Nanobody substitutions against an archaeal zinc ribbon protein

The target is a putative zinc ribbon domain-containing protein from Archaea, or possibly one domain of it.

Target sequence: MVDCESCGMPMEKLGDFGGGKMENRFCVHCCDGEGNLKSREEVRSGMARFMMSPEGETMLGRKIESIEEAEKLAEAHMSNMPAWKD

Starting nanobody, numbered sequentially along the chain: QVQLVESGGGLVQAGGSLRLSCTASGRTPNDFLMAWFRQAPGKEREFLATVVLADDSTYYMDSVKGRFTISRDKGKNTVYLQMDSLKPEDTAVYYCTANSSPLPVSFYWGQGTQVTVSS

Folding the sequences together gives this model.
Amino acid sequence: MVDCESCGMPMEKLGDFGGGKMENRFCVHCCDGEGNLKSREEVRSGMARFMMSPEGETMLGRKIESIEEAEKLAEAHMSNMPAWKD
Amino acid sequence: QVQLVESGGGLVQAGGSLRLSCTASGRTPNDFLMAWFRQAPGKEREFLATVVLADDSTYYMDSVKGRFTISRDKGKNTVYLQMDSLKPEDTAVYYCTANSSPLPVSFYWGQGTQVTVSS
Repeated sequence: MVDCESCGMPMEKLGDFGGGKMENRFCVHCCDGEGNLKSREEVRSGMARFMMSPEGETMLGRKIESIEEAEKLAEAHMSNMPAWKD
Repeated sequence: QVQLVESGGGLVQAGGSLRLSCTASGRTPNDFLMAWFRQAPGKEREFLATVVLADDSTYYMDSVKGRFTISRDKGKNTVYLQMDSLKPEDTAVYYCTANSSPLPVSFYWGQGTQVTVSS
């Protein structure tokens, strides 16, 4: 089991890996359909949308009302990830 | 395998304090957040507090705000719940949870630790 270098998701099953390729450093959520890592902005936007969804509200214990707030949280997390730290 | 292990539960008198600990093993310390939930007999599991690990921001359920404090030890992948001014209504099994990323991924749940507050 390895962690996605973009978001931290543990990858274990083939379907967890971008493009279904176990050599991929990145997970299915952070990759396009070809298994290529999305842009930083696309990954951040996806995280923000998830945090604002009902599932994200459950995870956070509150509703985030602002996309700007959600993107700040996503960026704080991404800044610690191997793919995105400078 | 990721495992969350809670400890620090027990019996305490009303007005007392307990500190719960939760350690995540088999994970790096780069998870997105950790949280505490509880479940009293016959009731649904309820959210209590969360901490976002990248910036240490916290959020609390109103009923415990001011009495409970979530914190963590960055170097040990450990989160704490300090519970003060305990009431019999706080009697429940307390669960630690973790999310690895702010994406649709699995929650990890601990086995729970019993907290019993006597009057």

All structures and outcomes here are computational predictions, untested by experiment.

With N30M/Y108I, predicted binding is essentially unchanged, and the starting design remains the baseline. In CDR1, Met30 rests against the target's Met81 as Asn30 does. In CDR3, Ile108 gives up the tyrosine's contact with the target's Pro10, while the binder's Arg27 loses a hydrogen bond to the backbone of target Gly8. Neither lost contact appears essential.

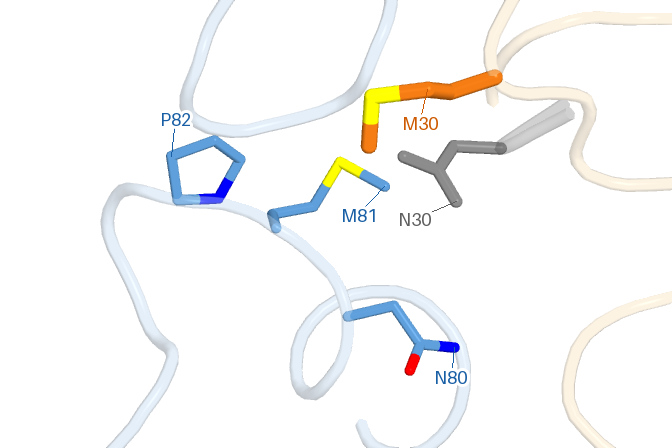
N30M near target Asn80, Met81 and Pro82, with the old side chain gray, the new one orange and target residues blue. Throughout, dashed lines are the polar contacts of just the one model drawn; some don't hold up in repeat predictions, and the text doesn't count them.

Y59W/P102W is predicted to bind far worse. In the baseline, Tyr59 of CDR2 lies against the target's Gly61 and Arg62, and Pro102 of CDR3 sits among its Met47, Met51 and His77. The variant cannot be placed reliably on the target, so crowding by either tryptophan is only a guess.

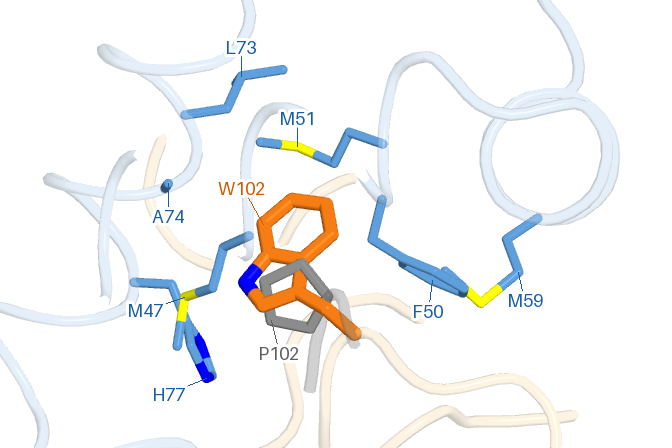
P102W with target Met47, Met51 and His77.

F32L/L103F also brings a large predicted loss. Phe32 in CDR1 spans the target's Met51, Met59, Leu60 and His77, but the smaller leucine reaches only Met59 and His77. Phe103 in CDR3 keeps the leucine's contacts with target Cys7, His29 and Met47 and adds Gly46, yet neighbouring Pro104 loses its backbone hydrogen bond to His29. An underfilled hydrophobic patch and a displaced loop could both contribute.

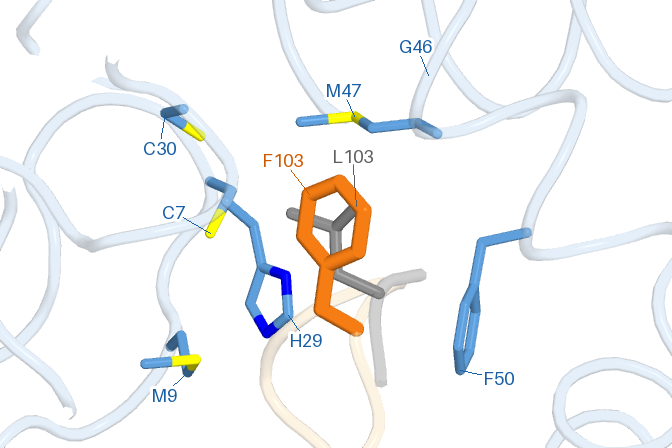
L103F with target Cys7, His29, Gly46 and Met47.

D31G/P104I is a better predicted binder and becomes the baseline. Position 31 only grazes the target's His77, before and after. Ile104 trades the proline's contacts with target His29 and Phe50, hydrogen bond included, for Met9, while the binder's Val105 shifts from Met9 to Phe50 and Glu55. Removing the proline's rigid ring may let CDR3 settle more comfortably, though the glycine could share the credit.

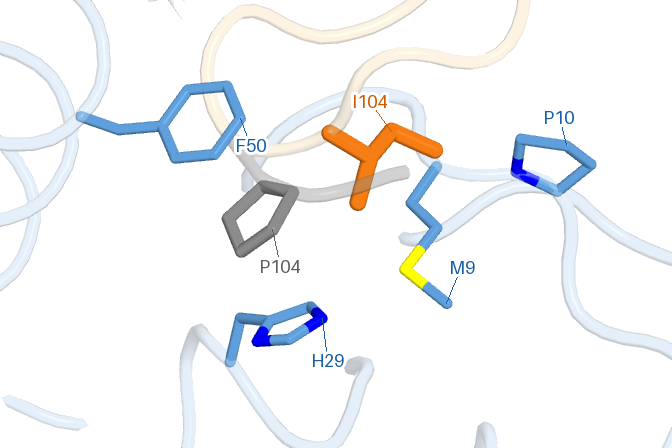
P104I with target Met9, His29 and Phe50.

P102W/Y108V scores far below the new baseline. Trp102 forms hydrogen bonds to the target's His77 and Cys7 backbone but loses Met51, and the binder's Phe32 comes away from target Met59. Val108 replaces a tyrosine that now only skims target Pro10. Both variants carrying Trp102 fare badly, suggesting that this site suits a compact residue.

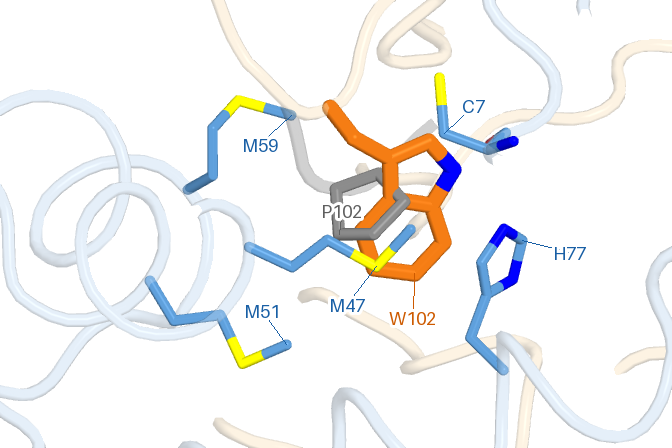
P102W with target Cys7, Met47, Met51 and His77.

Predicted binding is reduced by D55F/Y59D, both in CDR2. Phe55 extends a marginal contact across the target's Lys72, Leu73 and Ala76. Asp59 forms a salt bridge with target Arg62 but no longer covers Gly61. A solvent-exposed charge pair may be a poor exchange for a flat ring lying against the target's loop.

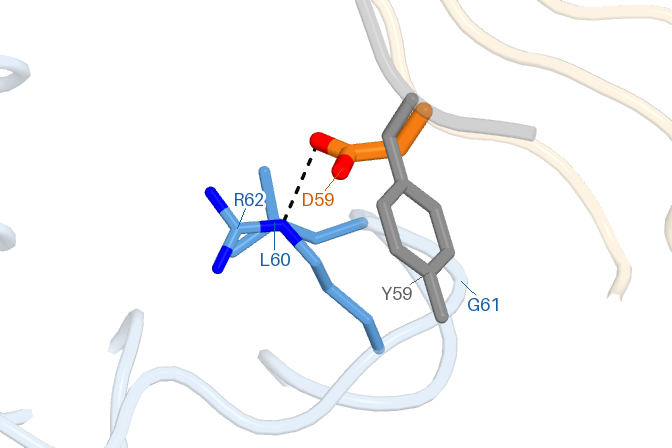
Y59D with target Leu60, Gly61 and Arg62.

S57R/F107Y scores about level with the baseline and is not kept. Arg57 in CDR2 makes fuller contact with the target's Leu73. Tyr107 in CDR3 stays against target Met59 and adds a hydrogen bond to its backbone. New hydrogen bonds must compete with water, which may explain the lack of net gain.

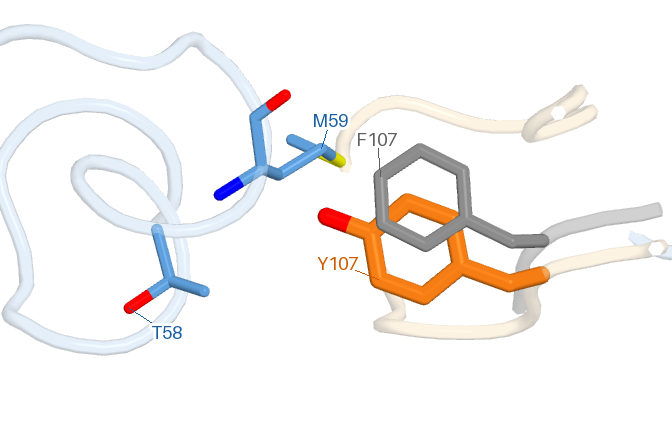
F107Y with target Thr58 and Met59.

S100G/V105L, both in CDR3, is predicted to bind better and is carried forward. Gly100 gives up the serine's hydrogen bond to the backbone of target Gly8. Leu105 leaves the target's Phe50, keeps Glu55 and reaches Thr58 and Met59, while the binder's Leu103 gains target Gly46. The longer side chain and more flexible backbone plausibly improve the loop's fit together.

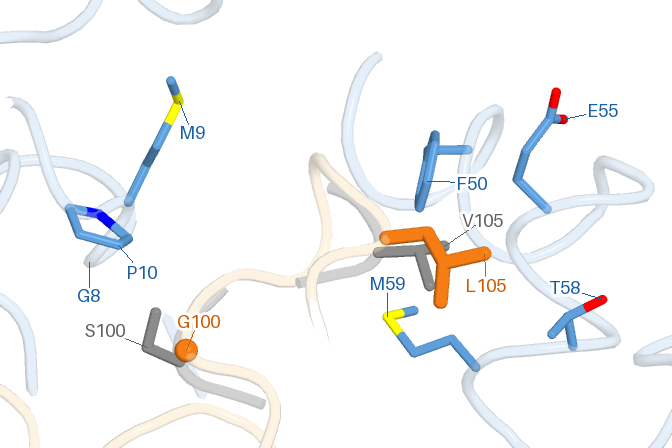
V105L and S100G with target Gly8, Phe50, Glu55, Thr58 and Met59.

T50I/L105F is a much poorer predicted binder. Ile50 in CDR2 firms up a faint contact with the target's Leu60. Phe105 keeps target Thr58 and Met59 but loses Glu55, so a rigid ring may follow this helix less well than leucine does.

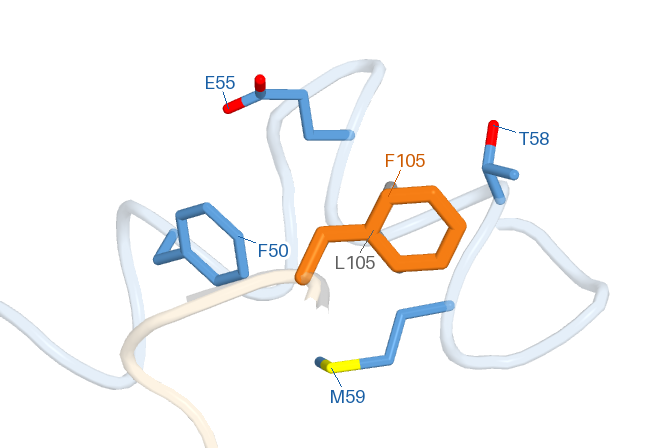
L105F with target Glu55, Thr58 and Met59.

For L33Y/L103I, predicted binding is sharply reduced. Leu33 in CDR1 touches the target's Met59 and Leu60, whereas tyrosine holds only Met59. Ile103 meets the same target residues as leucine, so the contacts reveal no fault there, although branching closer to the backbone could strain the loop.

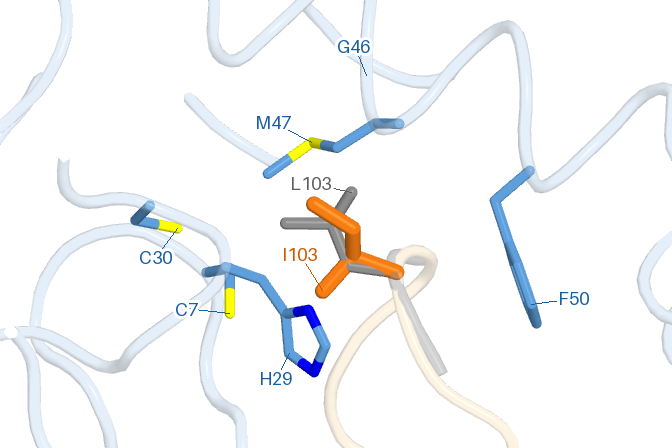
L103I with target Cys7, His29, Gly46 and Met47.

L103F/I104Y is predicted to bind worse. Phe103 adds the target's Cys30 to its contacts, and Tyr104 covers target Pro10 as well as Met9, while the binder's Tyr108 loses Pro10. Broader contact does not guarantee a better fit. Every replacement of Leu103 has come with a loss, hinting that its shape matters.

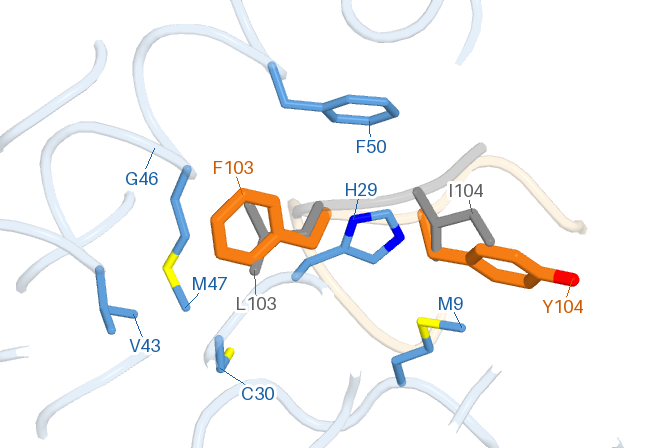
L103F and I104Y with target Met9, His29, Cys30 and Met47.

Y59W/S101L gives a large predicted loss. Trp59 shifts from the target's Gly61 to Leu60 and Leu73, making a hydrogen bond to the Leu60 backbone. Leu101 in CDR3 trades target Cys7 for Pro10, and the binder's Pro102, Leu103 and Ile104 lose target Met51, Gly46 and Met9 respectively. The extra bulk seems to unseat CDR3.

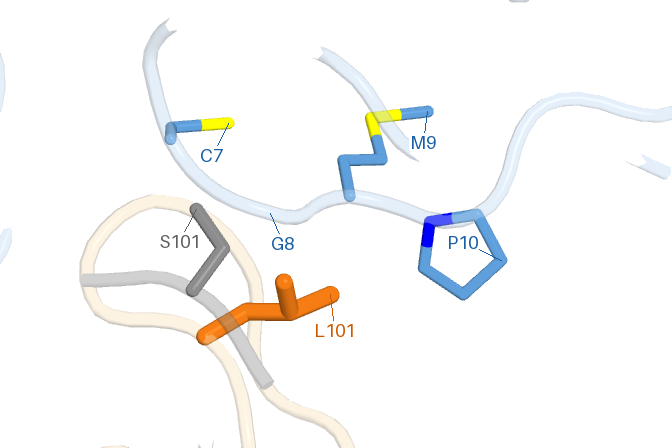
S101L with target Cys7, Met9 and Pro10.

D55E/L105Y scores below the baseline. Glu55 on the binder reaches the target's Ala76, where the aspartate only brushes Leu73. Tyr105 keeps target Thr58 and Met59 but, like phenylalanine, loses target Glu55, strengthening the inference that leucine fits here better than an aromatic ring.

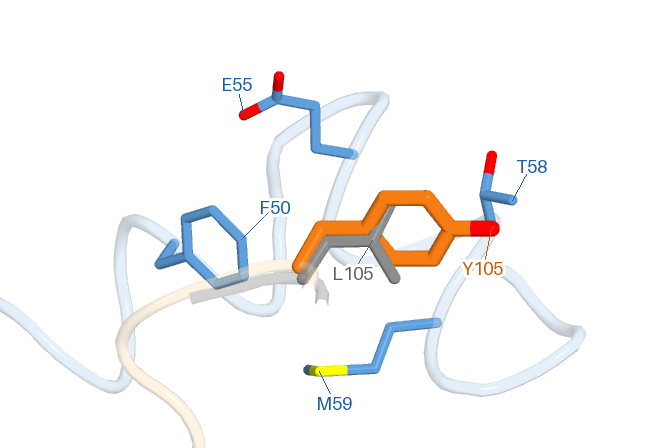
L105Y with target Glu55, Thr58 and Met59.

T28S/F32H, both in CDR1, is predicted to bind far worse. The variant has no dependable modelled position on the target, so its contacts are unknown. Thr28 only grazes the target's Asp3, whereas Phe32 fills the patch around its Met51, Met59 and Leu60. Polar histidine in that largely hydrophobic setting is the likelier cause.

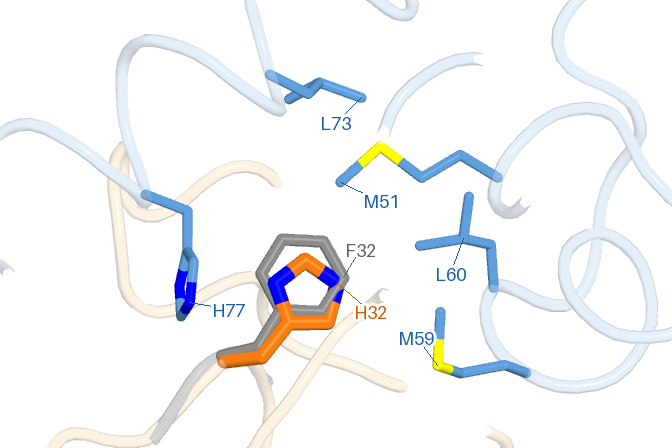
F32H with target Met51, Met59, Leu60 and His77.

N30W/L33V leaves predicted binding about the same, and the baseline stands. Trp30 spreads over the target's Asp3, Met81 and Pro82, while the shorter Val33 nearly withdraws from target Met59 and Leu60. A gain may be offsetting a loss, or both changes may matter little.

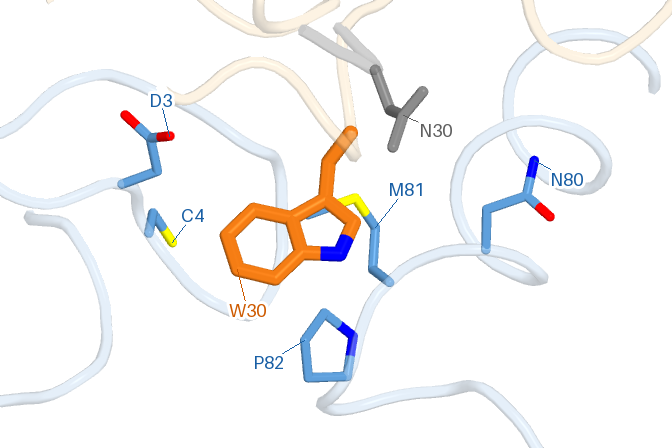
N30W with target Asp3, Met81 and Pro82.

Y59W/N99L scores far below the baseline. Trp59 retains the target's Gly61 and Arg62, and Leu99 in CDR3 touches target Met59 as the asparagine does. Elsewhere, the binder's Leu103 loses target His29 and its Tyr108 loses Pro10. Contacts at the substituted positions do not explain the drop, but every Trp59 variant has fared badly.

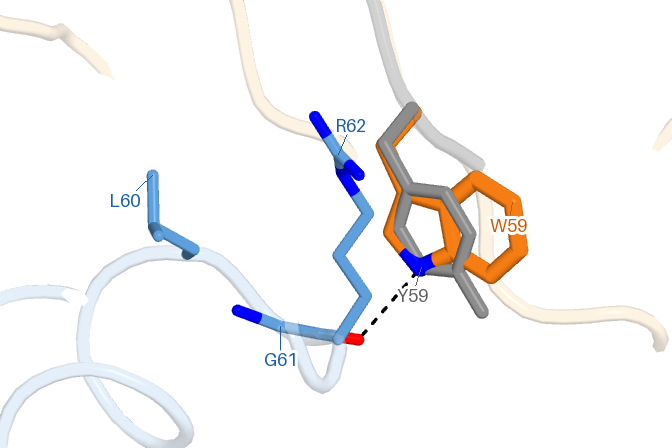
Y59W with target Leu60, Gly61 and Arg62.

L33A/I104T is a poorer predicted binder. Ala33 is too short to reach the target's Met59 and Leu60. Thr104 still touches target Met9, but offers a hydroxyl where isoleucine offers hydrocarbon. Both substitutions remove nonpolar surface, a plausible reason for the loss.

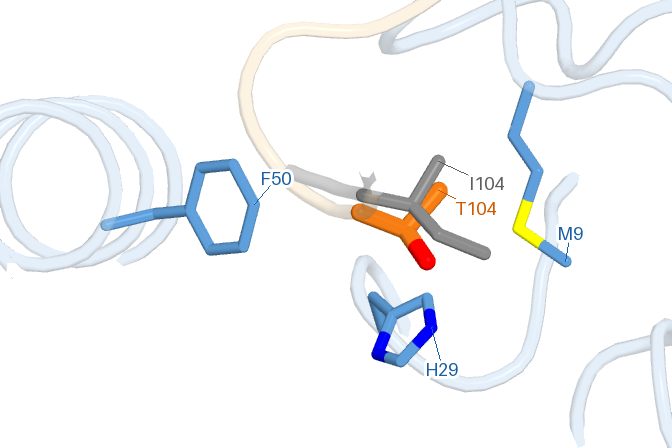
I104T with target Met9, His29 and Phe50.

With V52I/S106Y, predicted binding is improved, and this variant becomes the baseline. Ile52 in CDR2 keeps the valine's contact with the target's Leu73, using a slightly longer side chain. Ser106 in CDR3 has no lasting contact, but Tyr106 takes over target Pro10 from the binder's Tyr108. Aromatic rings pair well with proline, though either substitution could supply the gain.

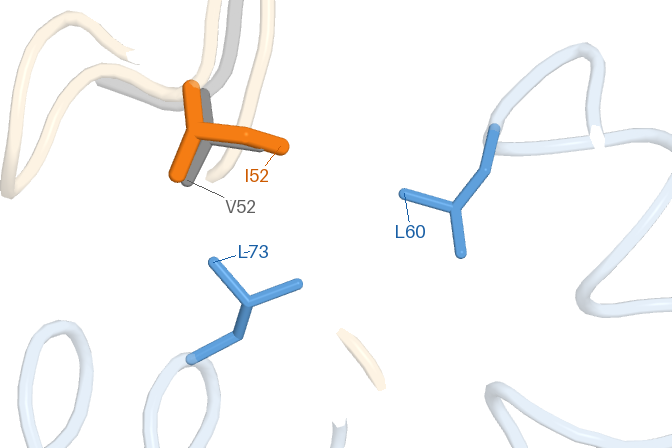
V52I with target Leu60 and Leu73.

R27L/F107K is predicted to bind far worse. Leu27 in CDR1 loses the arginine's salt bridge with the target's Asp3 and its contact with Met1. Lys107 leaves target Met59 and only brushes Pro10. A charge pair and an aromatic contact disappear together, so their costs cannot be separated.

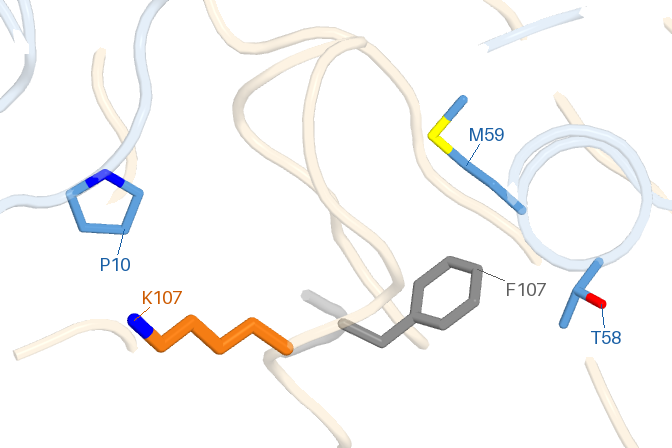
F107K with target Pro10, Thr58 and Met59.

The best design overall combines D31G/P104I, S100G/V105L and V52I/S106Y. It is predicted to bind far better than the starting nanobody, with a confidently modelled interface.

Final sequence: QVQLVESGGGLVQAGGSLRLSCTASGRTPNGFLMAWFRQAPGKEREFLATVILADDSTYYMDSVKGRFTISRDKGKNTVYLQMDSLKPEDTAVYYCTANGSPLILYFYWGQGTQVTVSS

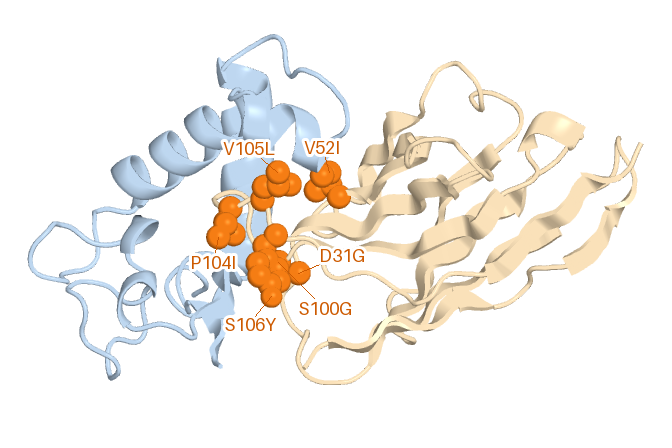
The final complex, with the target pale blue, the binder pale orange and side chains that differ from the start as orange spheres.

The predictions favor a closely fitted, mostly hydrophobic interface, although paired substitutions leave each position's role an inference. At its center, the binder's Phe32 and compact Pro102 share the surface formed by the target's Met47, Met51, Met59, Leu60 and His77. Leucine is favored at 103, against target Cys7, His29, Gly46 and Met47, and at 105, along target Glu55, Thr58 and Met59. Ile104 covers target Met9, with small residues at 100 and 101 and glycine at 31.

Around this core, the predictions favor Tyr59 over the target's Gly61 and Arg62, Ile52 against its Leu73, Tyr106 against its Pro10 and Arg27 paired with its Asp3. Target Met59 is also served by a medium aliphatic residue at binder position 33 and phenylalanine or tyrosine at 107. Binder position 30 appears tolerant.

The predictions argue against tryptophan at binder positions 59 and 102, aromatic rings at 103 and 105, extra bulk at 101, a smaller or polar residue at 32, and lysine at 107. On this target, added hydrogen bonds and salt bridges seem to count for less than nonpolar side chains of suitable size and shape.